# A nanobody against an Enterobacter cloacae antitoxin

The starting design is a 122-residue nanobody that meets its target, an antitoxin from the Enterobacter cloacae complex, through all three CDR loops.

Target: MKSYITVHSCIIGSGNDFEIDYSSDCMHFEKRDKAIKHGLKNQGSDDFNVGVVDDGRLVSLDWMNEVVSSDPDELHKIELAIGLND

Starting design: QVQLQESGGGLVQAGGSLRLSCAASGNISSYVRFGWYRQAPGKEREFVASINKVDYTDYADSVKGRFTISRDNAKNTVYLQMNSLKPEDTAVYYCAVRTRPPILGGDEFDYWGQGTQVTVSS

Folding the sequences together gives this model.
Amino acid sequence: MKSYITVHSCIIGSGNDFEIDYSSDCMHFEKRDKAIKHGLKNQGSDDFNVGVVDDGRLVSLDWMNEVVSSDPDELHKIELAIGLND
Amino acid sequence: QVQLQESGGGLVQAGGSLRLSCAASGNISSYVRFGWYRQAPGKEREFVASINKVDYTDYADSVKGRFTISRDNAKNTVYLQMNSLKPEDTAVYYCAVRTRPPILGGDEFDYWGQGTQVTVSS
């Protein structure tokens, strides 16, 4: 069963030496539009993606309706960083 | 592909004001962050200001209280209002945009303008 979360991104550093600090409140929504509305309301100084969760796993990051990343290794790192299954 | 075109630079006396404009292609309400950077001759390019999709702003310490970043989605334009200008503000000013949230292995900003010269005389 798929659900949608917001995954917040904060850039640390600049130029070629930047890192991304990922976080999420891990609130699951049944519809993408609800996750988008939640992200826009709560992003503050961060940027965010919509995280698609399937069977407890992060399977994609989307900007609105466009896939930003589906690399399993990157998604797994983000999954751990945000504490998706904590 | 996003094209950015800065305008509004020029020569101004110390204490004066200028407003820079950055006209963007596409729909800027869809882009996640804009920034202004500047580069003086012989120096590294430095951060000046940024504004995100929900109008959260950030400024370099050297310009806080004097510069204001803003945007007008209807005109597809981002602005930098520069007040109380000092000779040390002399630089080429660049507009930059990030169209999507950042990912590992990407650049901090996706597209850059060509720059506009600001010269502040004493």
């Amino acid at each position: 069963m798929k659900s949608y979360i917001t995954v917040h991104s904060c850039i640390i550093g600049s130029g070629n030496d930047f890192e991304i600090d990922y976080s999420s409140d891990c609130m699951h929504f049944e519809k993408r539009d609800k996750a988008i509305k939640h992200g826009l309301k709560n992003q503050g100084s961060d940027d965010f993606n919509v995280g698609v969760v399937d069977d407890g796993r992060l399977v994609s990051l989307d900007w609105m309706n466009e896939v930003v990343s589906s690399d399993p290794d990157e998604l797994h790192k983000i999954e751990l960083a945000i504490g998706l299954n904590d | 592909q996003v094209q950015l075109q800065e305008s509004g630079g020029g020569l101004v006396q110390a204490g004066g004001s200028l407003r820079l404009s950055c006209a963007a292609s596409g729909n800027i309400s869809s882009y996640v962050r804009f920034g202004w950077y500047r580069q003086a001759p012989g120096k590294e390019r430095e951060f000046v200001a940024s504004i995100n999709k929900v109008d959260y702003t950030d400024y370099a310490d050297s310009v806080k209280g004097r510069f204001t970043i803003s945007r007008d989605n209807a005109k597809n334009t981002v602005y930098l209002q520069m007040n109380s200008l000092k000779p040390e503000d002399t630089a080429v000013y660049y507009c930059a945009v990030r169209t999507r949230p950042p990912i590992l292995g990407g650049d901090e900003f996706d597209y850059w303008g060509q720059g506009t010269q600001v010269t502040v005389s004493s």

Numbering is sequential along each chain, not by an antibody scheme. In CDR1, Val32 rests on target Asp47 and Trp63, and Arg33 forms a salt bridge with Asp47. CDR2 covers target Leu40 and the turn from Gln43 to Asp46. CDR3 lies across strands bearing target Ile11, Ile20, Phe48 and Val68. All structures and binding outcomes here come from scoring predicted interfaces, not from measurement.

## Y56Q/G106V/E108H

Binder Tyr56 packs on target Gly44 and Ser45, while Gly106 and Glu108 graze target Phe18. The mutant is computed to be unfavorable. It has no reliable pose, so the cause is unclear.

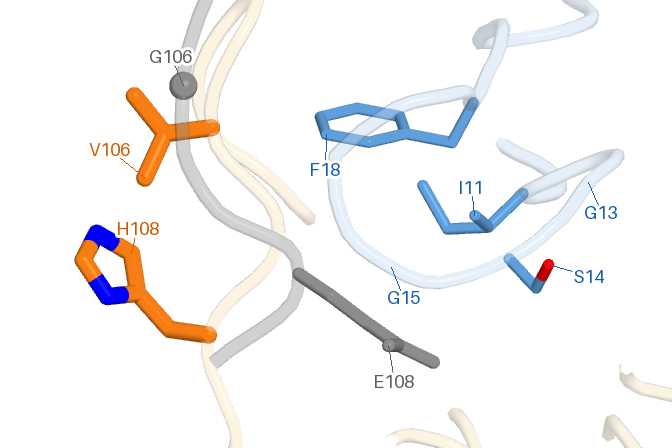
G106V and E108H near target Ile11, Gly15 and Phe18, with old side chains gray, new ones orange and target residues blue. The close-ups each come from a single predicted structure, whose polar contacts are dashed; the description keeps to bonds found in a majority of the models.

## V32P/Y56D/T99D

Val32 touches target Asp47 and Trp63, Tyr56 covers the turn, and Thr99 brushes Trp63. The predicted effect is negative, with no dependable structure. Adding acids near target Asp46 and Asp47 may be costly, as may a proline in CDR1.

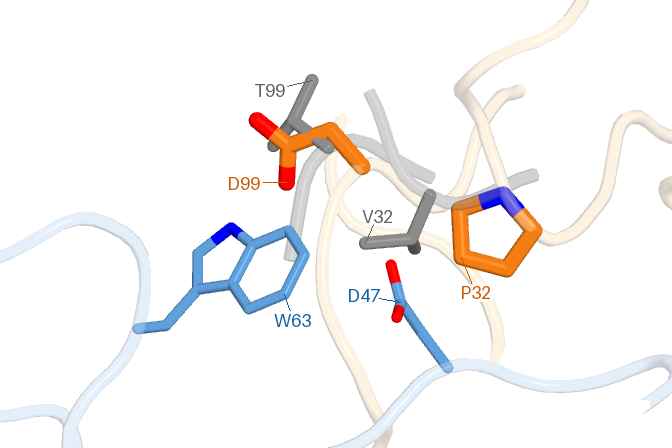
V32P and T99D beside target Asp47 and Trp63.

## R33L/E108D

Besides its salt bridge, Arg33 hydrogen-bonds to the target's Ser45 backbone; Glu108 makes only glancing contacts. This pair is inferior by the score, and its placement is uncertain. Leucine can supply neither of arginine's polar interactions, which may contribute.

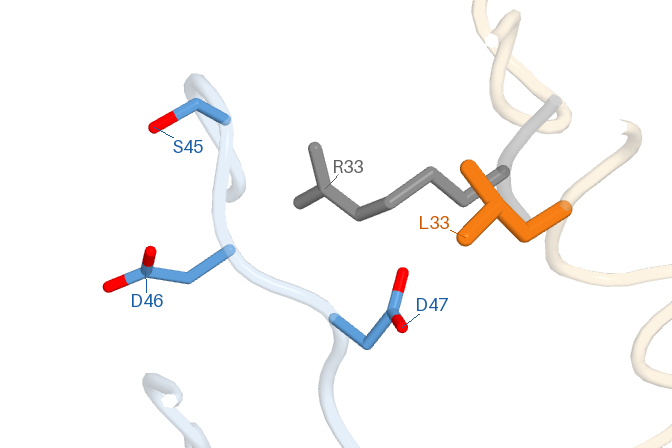
R33L beside target Ser45, Asp46 and Asp47.

## Y56R/D107T

Tyr56 lies against target Gly44 and Ser45, and Asp107 skims Phe18. Replacing them is predicted to be damaging. No trustworthy pose emerges to show why.

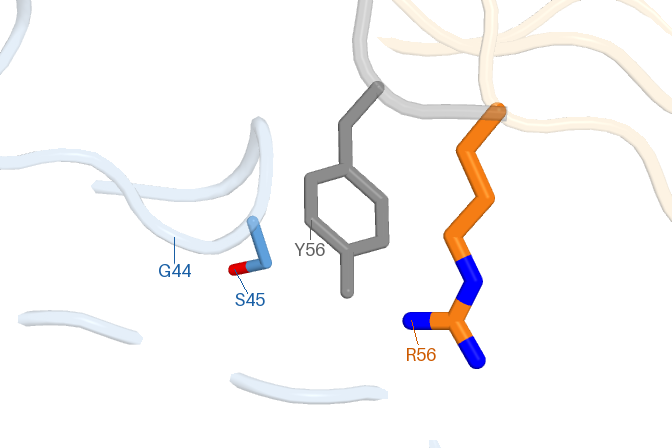
Y56R beside target Gly44 and Ser45.

## K53I/D107V

Lys53 packs on target Leu40 and Trp63, while Asp107 hardly meets Phe18. The mutant is predicted to stabilize the complex greatly and becomes the best design so far. Ile53 packs on Trp63, Val107 remains peripheral, and the binder's Ser30 backbone gains a hydrogen bond to Trp63. Removing charges from beside nonpolar groups probably helps, though neither mutation is tested alone.

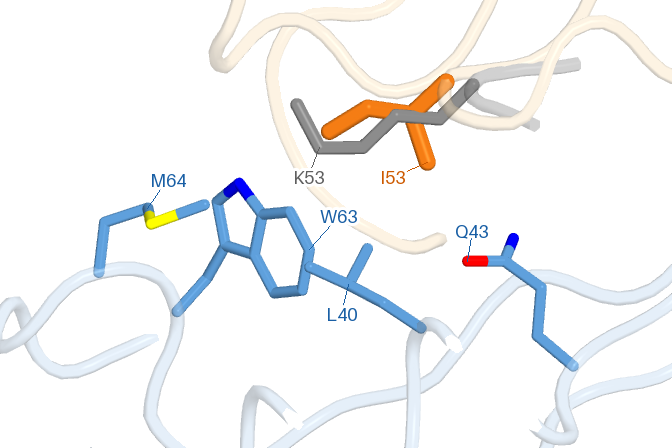
K53I among target Leu40, Gln43, Trp63 and Met64.

## R98K/R100N/L104H

In the best design so far, Arg98 grazes target Ile11 and Asp47, Arg100 hydrogen-bonds to the Val67 backbone and packs on Val68, and Leu104 touches Glu19 and Ile20. The predicted effect is strongly negative, leaving the pose unresolved. Asparagine may be too short to stand in for Arg100.

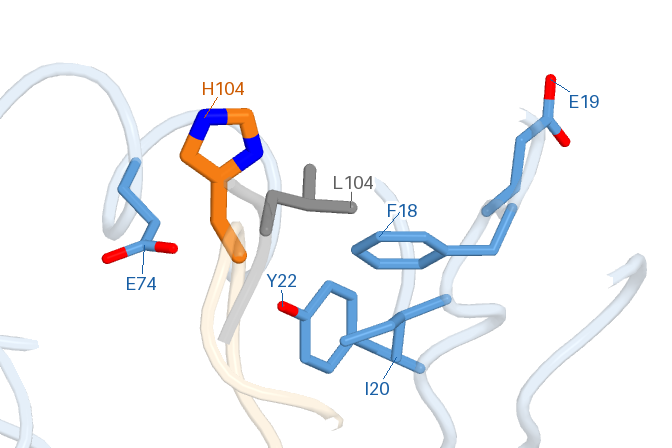
L104H near target Phe18, Glu19, Ile20 and Tyr22.

## R33Y/Y56F/G106A

Arg33 engages target Ser45 and Asp47, Tyr56 covers the turn, and Gly106 brushes Phe18. This combination is computed to be highly unfavorable. It yields no credible pose; losing the positive charge near Asp47 is one possible cause.

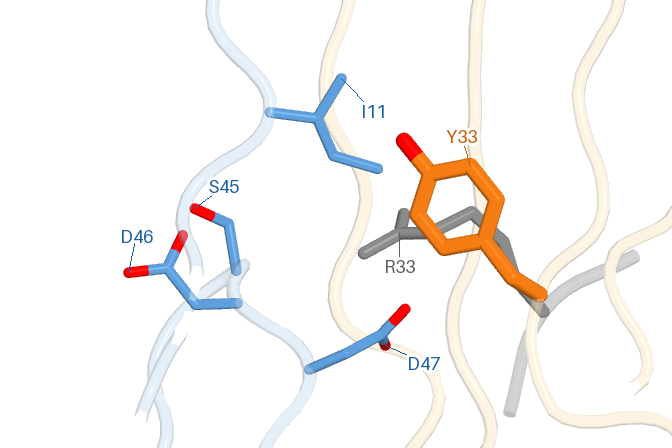
R33Y near target Ser45, Asp46 and Asp47.

## V54F/Y56D

Val54 sits on target Leu40 and Gln43, with Tyr56 on the adjoining turn. The score finds the mutant far inferior, and its position is undetermined. Phenylalanine might crowd the helix, while aspartate gives up the ring at 56.

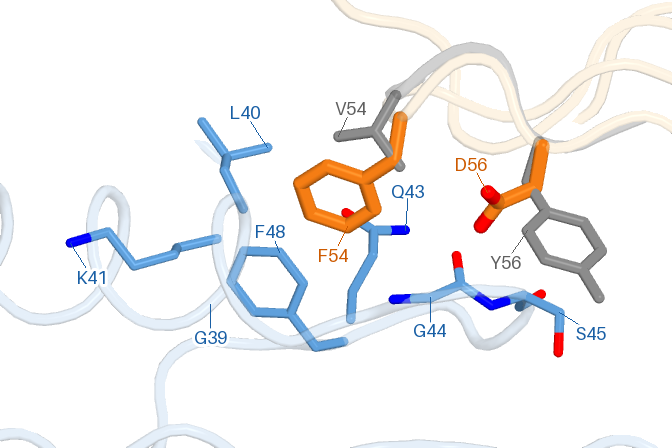
V54F and Y56D laid onto the earlier design's pose, near target Leu40, Gln43, Gly44 and Ser45.

## I53D/T99V

Ile53 packs on target Trp63, which Thr99 only skims. These mutations are predicted to destabilize the complex severely. No firm pose results, but a carboxylate is probably a poor partner for this nonpolar patch.

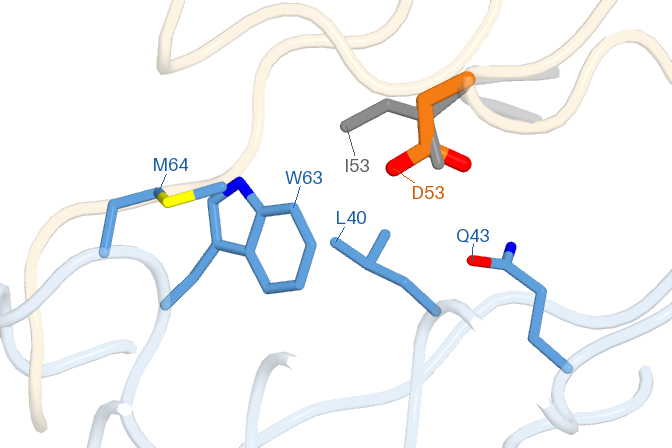
I53D laid onto the earlier design's pose, near target Leu40 and Trp63.

## P102L/E108Y

Pro102 contacts target Ser9, Ile11, Ile20 and Asp47, and Glu108 hydrogen-bonds to the Gly15 backbone. The pair is predicted to be advantageous and is carried forward. Leu102 packs on target Ile11 and Phe18 and makes a backbone hydrogen bond to Asp47; unlike proline, leucine has an amide hydrogen to donate. Tyr108 packs on Ile11 and Gly15, with a backbone hydrogen bond to Asn16. These gains apparently outweigh the loss of Arg33's salt bridge.

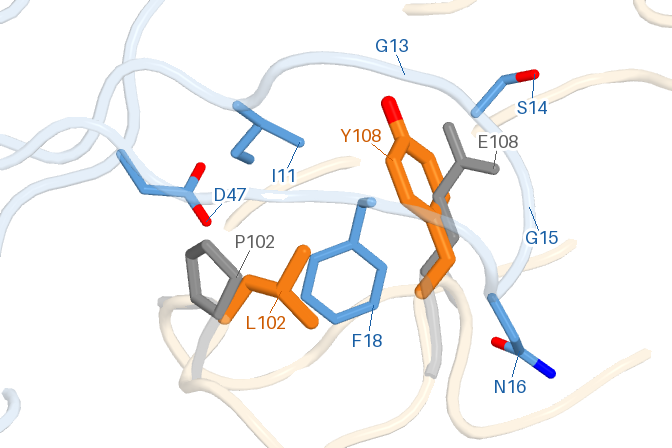
P102L and E108Y near target Ile11, Gly15, Asn16, Phe18 and Asp47.

## I103F/G106L

Ile103 lightly touches target Phe18, Ile20 and Val68, and Gly106 grazes Phe18. The mutant is computed to be very unfavorable. Yet Phe103 reaches target Tyr22, Leu61, Val68, Ser69, Glu74 and Ile78, and Leu106 packs on Phe18. Meanwhile Leu102 leaves Phe18, Val107 leaves Asn16 and Tyr108 leaves Gly15, suggesting that the added bulk displaces CDR3.

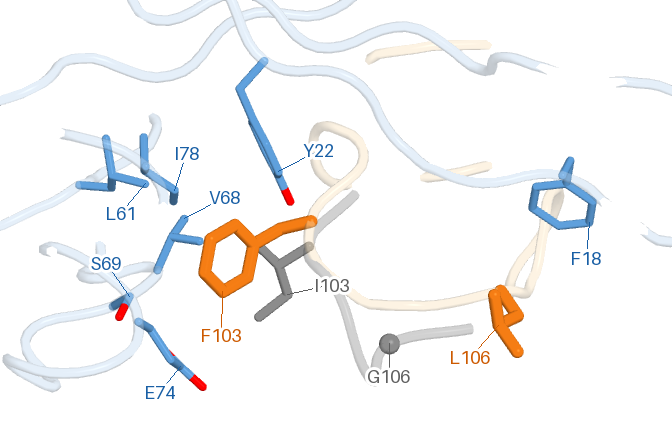
I103F and G106L near target Phe18, Tyr22, Leu61, Val68 and Ile78.

## I53M/Y56N/L102W

Ile53 now touches target Leu40 and Trp63, Tyr56 covers the turn, and Leu102 lies on Ile11 and Phe18. Changing all three is predicted to be very damaging. The pose is unreliable, though tryptophan may simply be too large at 102.

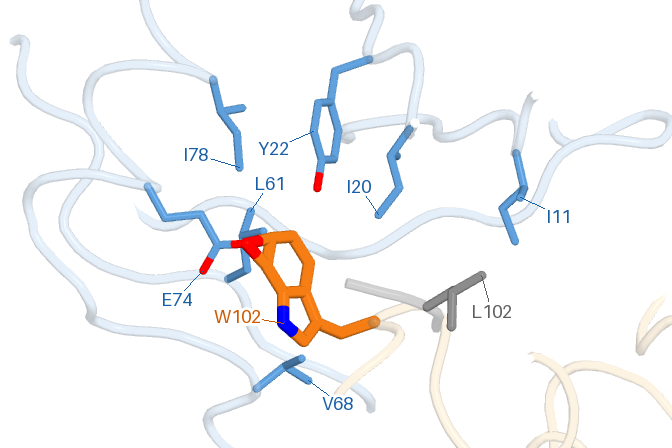
L102W near target Ile11, Ile20, Tyr22 and Leu61.

## N52Y/Y56F

Asn52 hydrogen-bonds to the target's Gly44 backbone, while Tyr56 packs on Gly44 and Ser45. A large negative effect is predicted. Both new rings pack on Ser45, but the bond to Gly44 disappears, as does Arg33's bond to Ser45. The turn's exposed backbone seems to need polar partners.

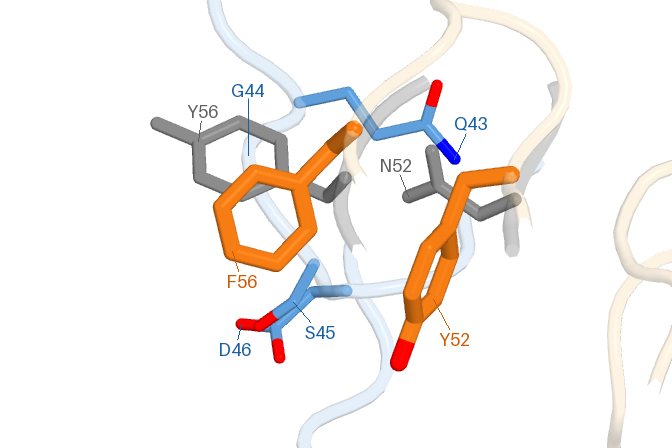
N52Y and Y56F along target Gln43, Gly44, Ser45 and Asp46.

## R33K/V54I/L104F

Arg33 bonds to the target's Ser45 backbone, Val54 packs on Leu40 and Gln43, and Leu104 on Phe18 and Ile20. The mutant is superior by the score and becomes the best design so far. Lys33 only brushes Ser45, but the longer Ile54 also reaches Gly44. Phe104 and Leu102 gain backbone hydrogen bonds to target Tyr22 and Ser9, respectively. Closer CDR2 packing and a better-seated CDR3 could both contribute.

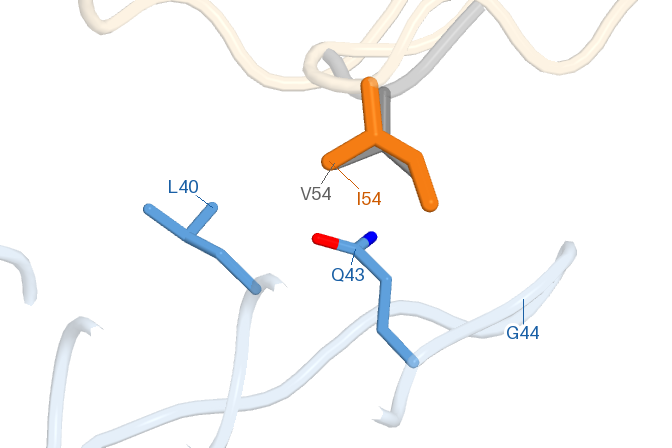
V54I against target Leu40, Gln43 and Gly44.

## R98G/Y108F

Arg98 now forms a salt bridge with target Asp47, and Tyr108 packs on Ser14, Gly15 and Phe18. The mutations are predicted to destabilize the complex. Gly98 makes no lasting contact, and Phe108 shifts to target Ile11. Lys33 takes over the salt bridge, which apparently does not make up for the changes in CDR3.

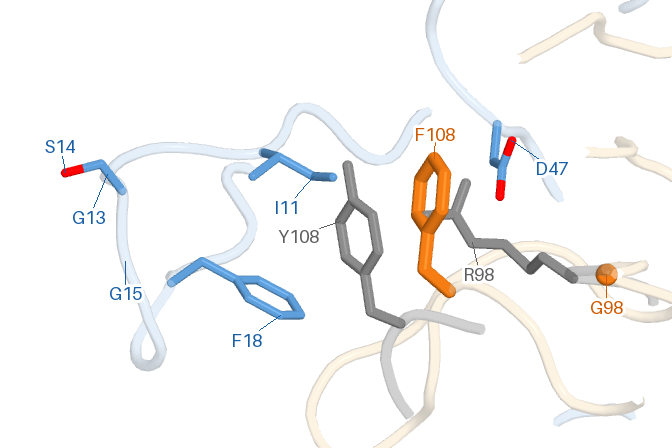
R98G and Y108F near target Ile11, Ser14, Gly15, Phe18 and Asp47.

## I53Y/I54V

Ile53 packs on target Leu40 and Trp63, and Ile54 on Leu40, Gln43 and Gly44. By the score, this mutant is markedly inferior. Tyr53 adds target Met64, but Val54 loses Gly44, and the binder's Tyr108 slips off Ser14 and Gly15. The larger ring may shift the whole nanobody.

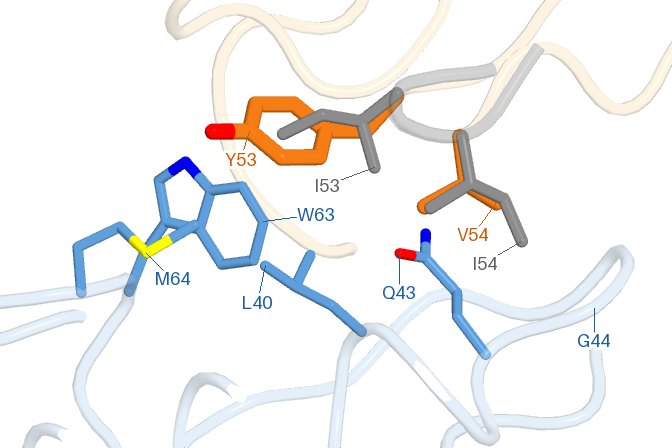
I53Y and I54V near target Leu40, Gln43, Gly44, Trp63 and Met64.

## R100D/Y108S

Arg100 engages target Val67 and Val68, while Tyr108 rests on Ser14, Gly15 and Phe18. The pair is computed to be deeply unfavorable, with no settled pose. Aspartate may be repelled by target Glu66, and serine offers little packing surface.

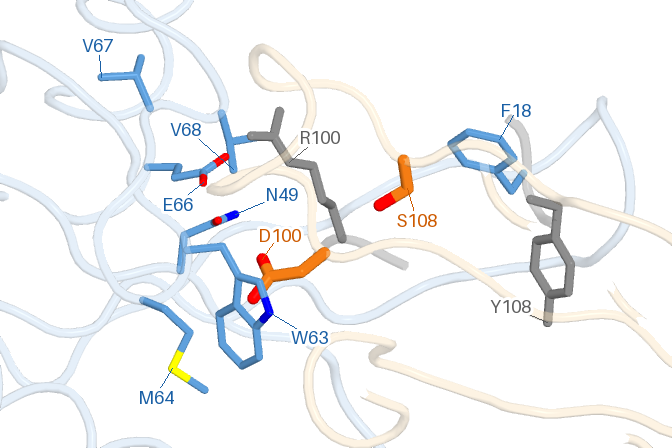
R100D and Y108S laid onto the earlier design's pose, near target Phe18, Glu66, Val67 and Val68.

## S30G/L102I/V107L

Ser30 packs on target Met64 and bonds through its backbone to Trp63. Leu102 packs on Ile11 and Phe18, with backbone bonds to Ser9 and Asp47, and Val107 grazes Asn16. The predicted effect is sharply negative. The backbone bonds survive and Ile102 adds packing on Ile20 and Asp47, but Gly30 loses Met64 and Leu107 makes no steady contact. Ile53 also leaves Leu40 and Trp63, which may explain the decline.

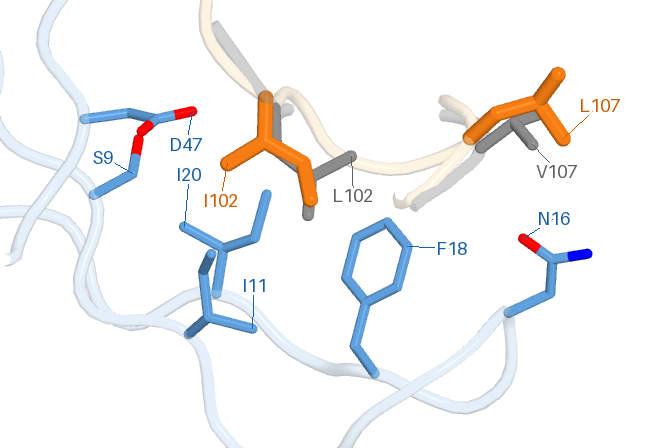
L102I and V107L near target Ser9, Ile11, Asn16, Phe18, Ile20 and Asp47.

## What the target wants from a binder

The best design overall carries R33K/K53I/V54I/P102L/L104F/D107V/E108Y. It is far superior to the start by the score, and its interface is predicted with confidence.

Final design: QVQLQESGGGLVQAGGSLRLSCAASGNISSYVKFGWYRQAPGKEREFVASINIIDYTDYADSVKGRFTISRDNAKNTVYLQMNSLKPEDTAVYYCAVRTRPLIFGGVYFDYWGQGTQVTVSS

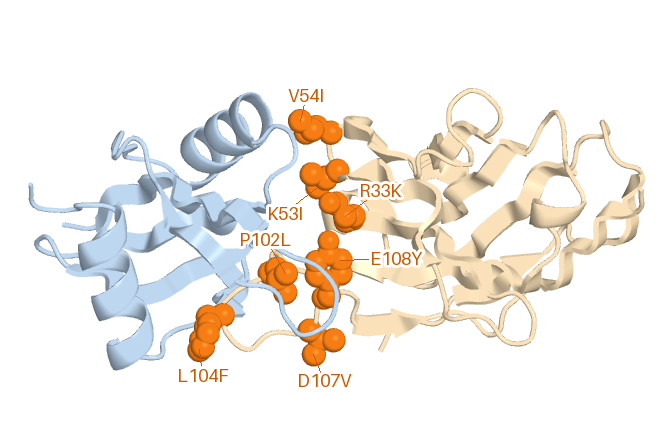
The final complex, with the target pale blue, the binder pale orange and side chains that differ from the start as orange spheres.

Because mutations always come in groups, individual preferences are inferences. The predictions favor isoleucines at binder positions 53 and 54, covering target Leu40, Trp63 and Gln43, with Ser30 and Val32 also meeting Trp63. At the target's Gly44–Ser45 turn, they favor a small hydrogen-bonding Asn52 and the ring of Tyr56; every mutant replacing that tyrosine scores lower.

In CDR3, they favor Arg98 beside target Asp47, Arg100 reaching the Val67 backbone, and Pro101 against Phe48 and Trp63. Leu102 and Tyr108 supply nonpolar and aromatic surface around target Ile11, Gly15 and Phe18, while backbone hydrogen bonds from positions 102 and 104 secure the loop.

The predictions disfavor new acids at 53, 56 or 100, loss of the positive charge at 33, and bulky rings at 52, 53, 54, 102 or 103. Extra contacts at one position are a poor guide when they come with lost packing elsewhere.